The target is the alkyl hydroperoxide reductase AhpD from Anaeromyxobacter dehalogenans.

Target sequence: MAALDAIREALPEPARDIKLNLQAVLQPGTLTPAQRWGVAVATAAAARNERLLAAALADARAEVEPAVIEDALAAAAVMAMNNVYYRFRHMVGKASYAEKPARLRMNRLVKPAASKVDFELFALAVSAVNGCETCVRSHEQVVVAGGLSEDQVHEAVRIAAVLHAAAVSLELAGYAAVPSAAAAAG

Starting binder: RSEEDEEEEELMLQDLFMAFRFFQPYYDFMVRNGDDGDDEERRQLDLTARAFAAAARRYIERFV

Predicted structure:
Amino acid sequence: MAALDAIREALPEPARDIKLNLQAVLQPGTLTPAQRWGVAVATAAAARNERLLAAALADARAEVEPAVIEDALAAAAVMAMNNVYYRFRHMVGKASYAEKPARLRMNRLVKPAASKVDFELFALAVSAVNGCETCVRSHEQVVVAGGLSEDQVHEAVRIAAVLHAAAVSLELAGYAAVPSAAAAAG
Amino acid sequence: RSEEDEEEEELMLQDLFMAFRFFQPYYDFMVRNGDDGDDEERRQLDLTARAFAAAARRYIERFV
């Protein structure tokens, strides 16, 4: 976790709770390494902070096969689209929209490079970050039917929540800085 | 079959796949609990069932 340790050290004092949580949530738990690091990469991508994503990728590459990383990135991309579209259909709730063909390609969701169940877990975590209720419900049902426990789902969402908060916290760093006496003199 | 037909079938199957995925939770709720859902859950079951039926009908008419 060398790259994510650097992220953790960069978090400002107002984000101290997130700094502590970032260290804790990526420790071994109920998820496999592929699941843990796939969720971390997918949610870092969904959080849209380049520095965080680069760190998550660097650490994940030491732990998991490239196919896992490819699926995590694909889950973030596909859910960025699906979470907008299907949240719209759910929120408006009109039969005329529900009956229209979506005509949106999502091949990787249908045929992921690695584990189908793990792709759905990444999609669940990203959907939680993006706030698509109907998507979260759908993905949770699939991963549980595919053999994951509620504890494993809960761990994945804890990772997603902390990674999202870490992205926000990095944006705070410049605003938390206090000019040094040397800088104020120049 | 043309490359255009293969692409269209793939797109329709993905639409059908997604329609079923959103329908399934409401169907499973109804099977487990009977028709005891509130008005919103019943409305969502109807909407997702309609989406699934429409996607299935389009696929059958075009490729079956």

Every structure and outcome here reflects how a prediction model sees the interface, and none is a lab measurement.

## Step 1: Position 19

Ala19Asn, in the binder's first helix, comes out ahead in the prediction. Alanine has no steady partner, whereas asparagine hydrogen bonds to the target's Arg89, probably a good match because its amide can accept a bond from arginine. Elsewhere, binder Glu41 gains a salt bridge to target Arg137, and binder Glu10 loses one to target Arg105. The change joins the parent sequence, the best design so far.

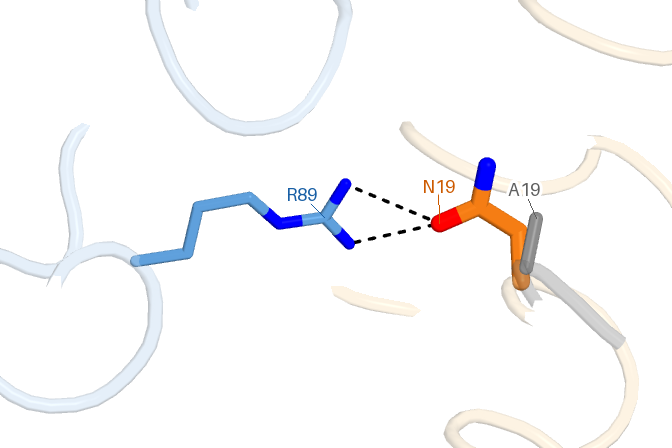
Ala19Asn beside target Arg89, with the old side chain in gray, the new one in orange and the target in blue. These views use one predicted model apiece and draw its polar contacts as dashes; the text goes by what most predictions agree on, which may be fewer bonds.

## Step 2: Positions 11 and 51

Leu11Ile/Ala51Arg badly underperforms in silico and is dropped. In the parent sequence, Leu11 lies against target Arg103, Leu104 and Arg105, while Ala51 on the second helix meets target Ala98. The variant cannot be placed reliably. A long arginine may crowd that close alanine pairing, but neither change is tested alone.

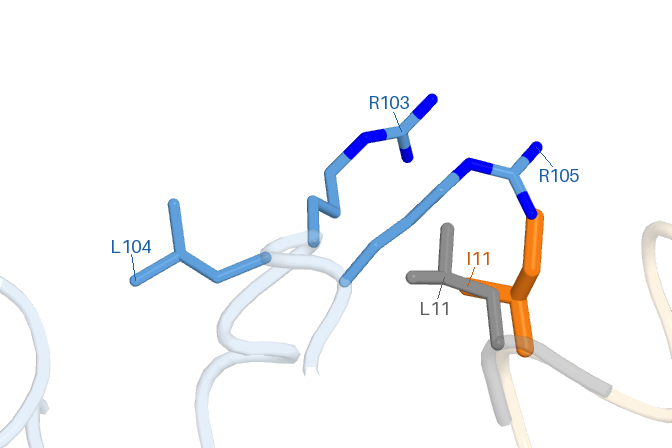
Leu11Ile with target Arg103, Leu104 and Arg105.

## Step 3: Positions 14 and 58

Gln14Thr/Arg58Asp comes out about level in the prediction, so the parent sequence stays. Threonine still touches target Met106 but gives up glutamine's hydrogen bonds to the Met106 backbone and Asn107. On the second helix, aspartate loses arginine's hold on target Pro101 and the Glu99 backbone. New links from binder Glu7 to target Arg105 and binder Glu10 to target Asn107 may compensate.

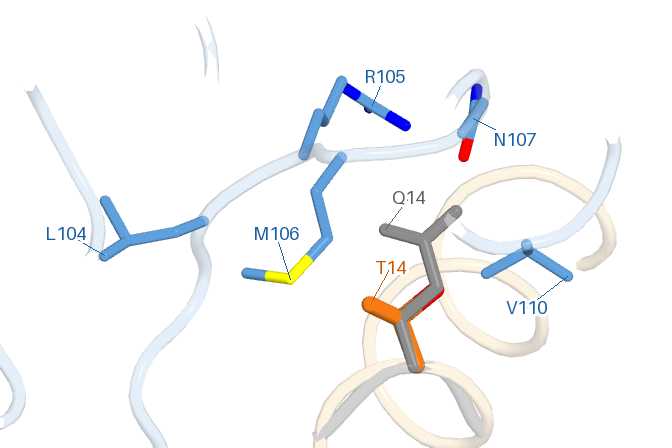
Gln14Thr with target residues including Met106, Asn107 and Val110.

## Step 4: Position 14

Gln14His is far less likely to bind, by the model, and is discarded. No dependable arrangement emerges to show what replaces glutamine's hydrogen bonds. Since threonine loses those bonds in a tolerated variant, the likelier problem is fitting a rigid ring beside target Met106 and Asn107.

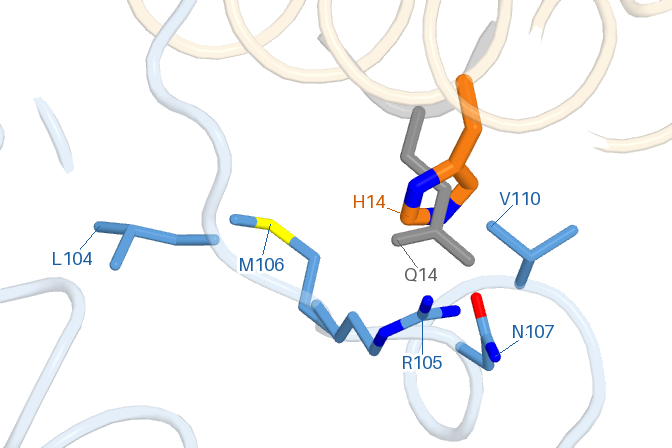
Gln14His near the target's Leu104 to Asn107 stretch and Val110.

## Step 5: Positions 47, 50 and 58

With Leu47Ser/Arg50Trp/Arg58Val, all on the second helix, the modelled interface deteriorates sharply. In the parent sequence, which stands, Leu47 covers target Gly93, Lys94 and Ala95, Arg50 forms a salt bridge with target Glu99, and Arg58 bonds to that residue's backbone. The variant's placement is uncertain, but losing both nonpolar cover and charge pairing plausibly loosens this helix.

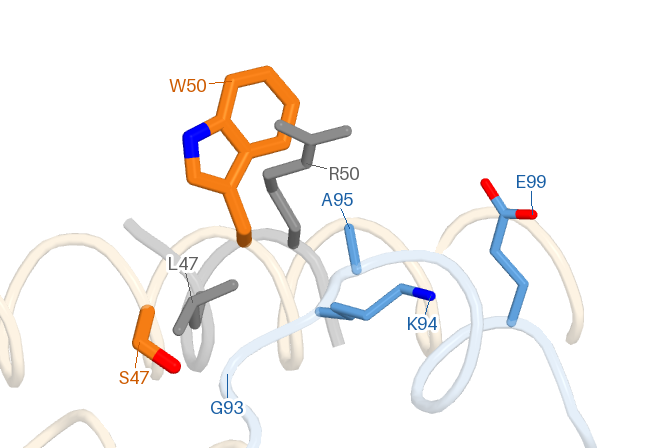
Leu47Ser and Arg50Trp with target Gly93, Lys94, Ala95 and Glu99.

## Step 6: Positions 11, 22 and 58

Leu11Val/Phe22Tyr/Arg58Ala is computed to be unfavorable and is not kept. The shorter valine no longer reaches target Leu104, and alanine lets go of target Glu99 and Pro101. Tyrosine keeps phenylalanine's target neighbors, Tyr86, Thr134, Cys135 and Ser138. The binder also trades a salt bridge to target Arg103 for one to Arg105. Thinner packing may explain the decline, though the added hydroxyl cannot be ruled out.

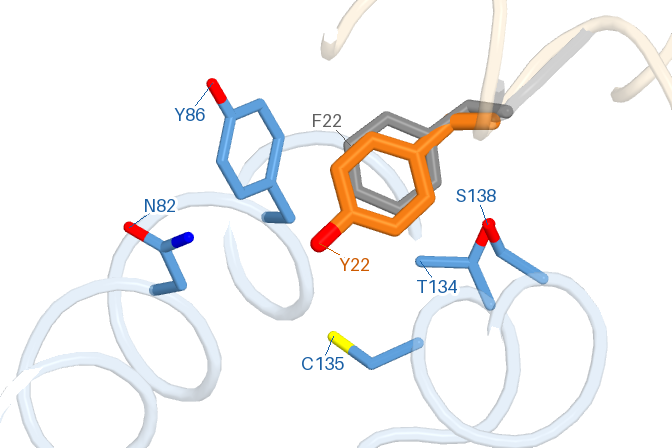
Phe22Tyr among target Asn82, Tyr86, Thr134, Cys135 and Ser138.

## Step 7: Positions 14, 15 and 50

Gln14Asn/Asp15Tyr/Arg50Tyr comes out far behind in the prediction and is set aside. The changes shorten the amide that reaches target Met106, replace the aspartate bonded to the target's Ala102 backbone, and remove the charge paired with target Glu99. Any of these could matter, and the modelled complex is too uncertain to separate them.

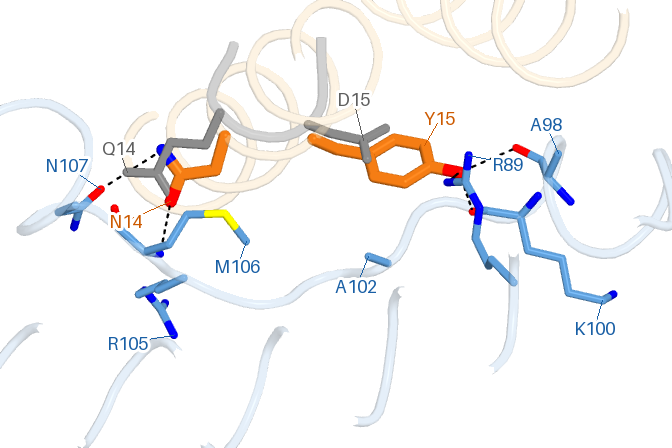
Asp15Tyr and Gln14Asn with target residues including Ala102, Met106 and Asn107.

## Step 8: Positions 10, 15 and 22

Glu10Asp/Asp15Gly/Phe22Asn underperforms heavily in silico, leaving the parent sequence in place. Binder Glu10 only grazes the target, so suspicion falls on the other changes, although there is no trustworthy structure to check. Glycine removes the side chain facing target Pro101 and Ala102 and tends to weaken helices. Asparagine puts a small polar group where a ring rests against target Tyr86.

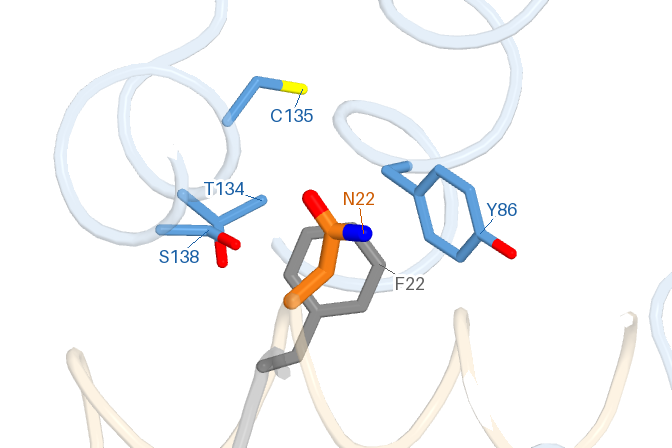
Phe22Asn with target Tyr86, Thr134, Cys135 and Ser138.

## Step 9: Positions 18 and 58

Met18Ala/Arg58Ile is computed to be strongly unfavorable and is rejected. Binder Met18 spans target Tyr86, Met106 and Leu109, a hydrophobic patch that alanine is probably too small to cover. The variant has no reliable placement. Because step 3 tolerates losing Arg58, the methionine is the likelier cause, though it is not isolated.

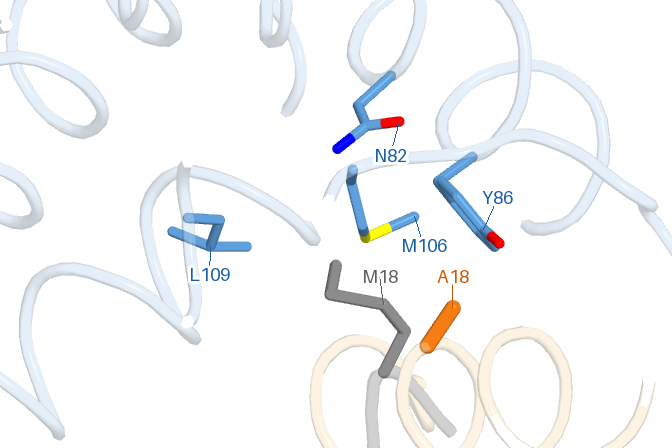
Met18Ala with target Asn82, Tyr86, Met106 and Leu109.

## Step 10: Positions 14, 18 and 41

Gln14Asn/Met18Gln/Glu41Ala is less likely to bind, by the model, and goes no further. Asparagine keeps a hydrogen bond to target Asn107 but loses the one to the Met106 backbone. Binder Gln18 touches only target Met106, consistent with a polar group suiting that patch poorly. Alanine removes the salt bridge to target Arg137. New packing by binder Gln24 and Pro25 apparently does not make up the difference.

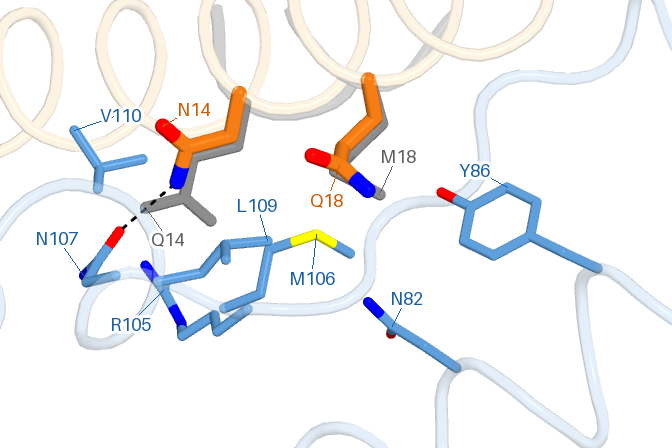
Gln14Asn and Met18Gln with target residues including Tyr86, Met106, Asn107 and Leu109.

## Step 11: Positions 24, 25 and 47

With Gln24Met/Pro25Val/Leu47Val, the modelled interface improves greatly, and all three enter the parent sequence. Proline rests on target Gln141, whereas Val25 sits against target Arg137 and Ser138. Binder Tyr26 gains hydrogen bonds to target His90 and Thr134, although binder Met18 and Arg21 lose some contact. Met24, like the glutamine before it, only brushes target Gln141, and Val47 retains just target Ala95. Removing a proline, which interrupts helical hydrogen bonding, may let the first helix seat better, but the changes are tested as a group.

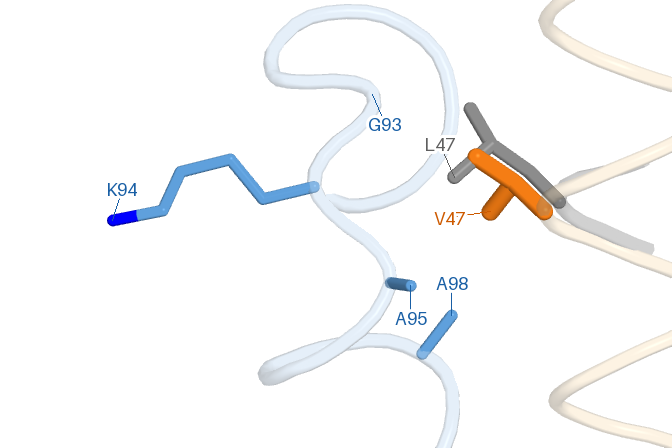
Leu47Val with target Gly93, Lys94, Ala95 and Ala98.

## Step 12: Positions 8 and 22

Glu8Gln/Phe22Leu is computed to be roughly neutral and is not adopted. Glutamine gives up the salt bridge to target Arg103, while leucine keeps target Tyr86 and Thr134 but misses Ser138. This suggests that the bridge is dispensable and that position 22 need not be aromatic.

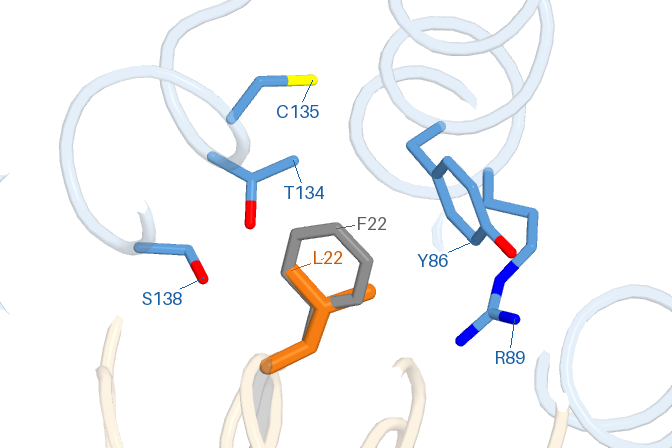
Phe22Leu with target Tyr86, Arg89, Thr134, Cys135 and Ser138.

## Step 13: Positions 47 and 56

Val47Leu/Ala56Ile performs about the same in silico, so the parent sequence holds. Leucine regains target Gly93 and Lys94, and binder position 56 has no lasting target contact with either side chain. Since restoring leucine makes little difference here, the gain in step 11 probably comes from the first-helix changes.

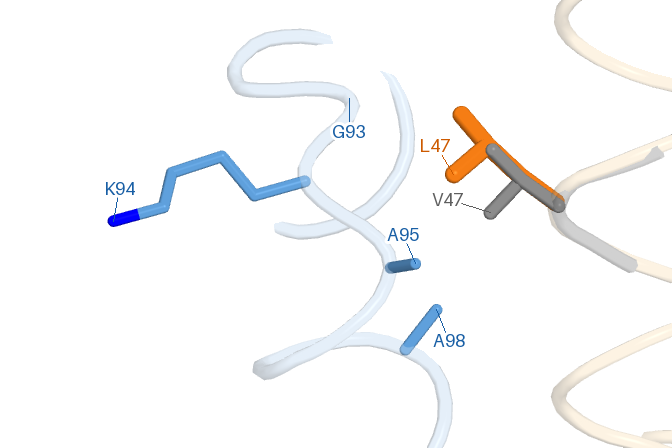
Val47Leu with target Gly93, Lys94, Ala95 and Ala98.

## Step 14: Positions 17 and 28

Phe17Tyr/Asp28Thr, both on the first helix, outperforms the parent sequence in silico and replaces it. Phenylalanine has no steady partner at this stage, while tyrosine, with its added hydroxyl, hydrogen bonds to target Lys116. Threonine preserves aspartate's bond to target Gln141. Binder Met18 regains target Leu109, and binder Asp15 slips off target Pro101. The new hydrogen bond is a plausible explanation, but threonine may contribute too.

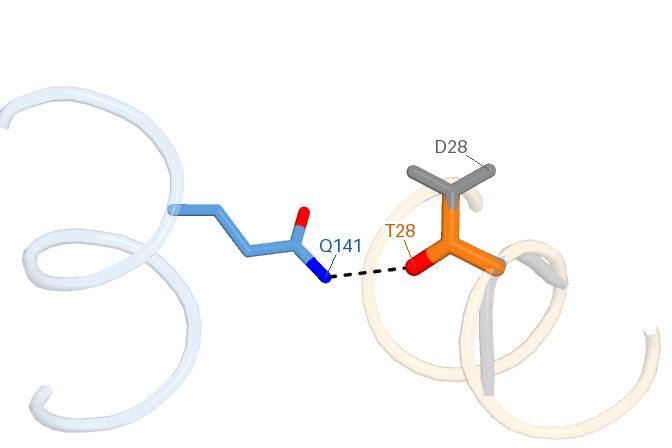
Asp28Thr beside target Gln141.

## Step 15: Position 22

Phe22Ile leaves the prediction essentially unchanged and is not carried forward. Like leucine, isoleucine keeps target Tyr86 and Thr134 and loses Ser138. Binder Met18 also loses target Leu109, and binder Tyr26 its bond to target His90. A sizable nonpolar side chain seems sufficient here.

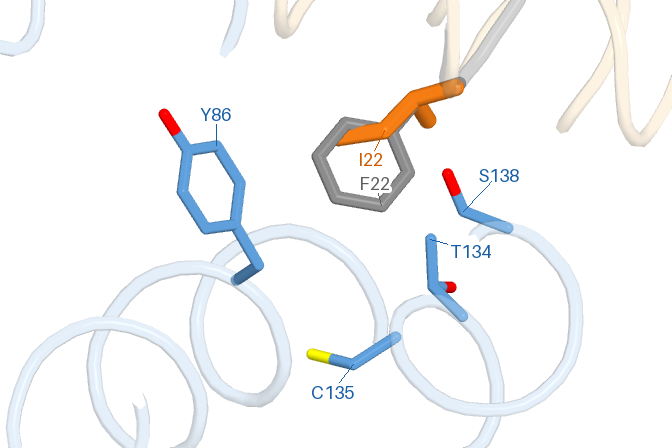
Phe22Ile with target Tyr86, Thr134, Cys135 and Ser138.

## What the predictions favor

The best design is the one from step 14, which carries Phe17Tyr/Ala19Asn/Gln24Met/Pro25Val/Asp28Thr/Leu47Val. It comes out far ahead of the start, with a confidently modelled interface.

Final binder: RSEEDEEEEELMLQDLYMNFRFFMVYYTFMVRNGDDGDDEERRQLDVTARAFAAAARRYIERFV

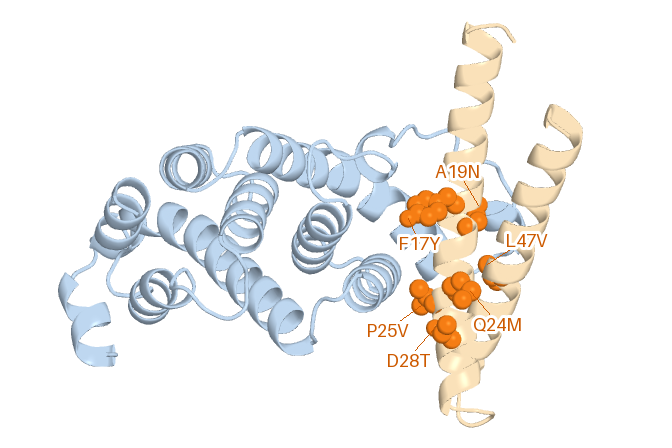
The final complex, with the target in pale blue, the binder in pale orange and side chains that differ from the start as orange spheres.

The predictions favor a first helix with a nonpolar center: Met18 against target Tyr86, Met106 and Leu109, and phenylalanine, leucine or isoleucine at position 22. On either side, the best design has Leu11 on the target's Arg103 to Arg105 loop and valine in place of proline at 25.

Around that center, they favor hydrogen bonding side chains. Binder Asn19, paired with target Arg89, is the only gain tested alone. Binder Gln14 and Asp15 engage the target's loop backbone, Tyr17 reaches target Lys116, and Tyr26 links target His90 and Thr134. On the second helix, the better designs keep valine or leucine at 47, a small Ala51, and the salt bridges from Glu41 to target Arg137 and Arg50 to target Glu99.

The clearest thing to avoid is histidine at binder position 14. On the weaker evidence of combined changes, the predictions also disfavor a small or polar residue at 18, a polar group at 22, replacing Leu11 or Asp15, aromatics at 50 and arginine at 51.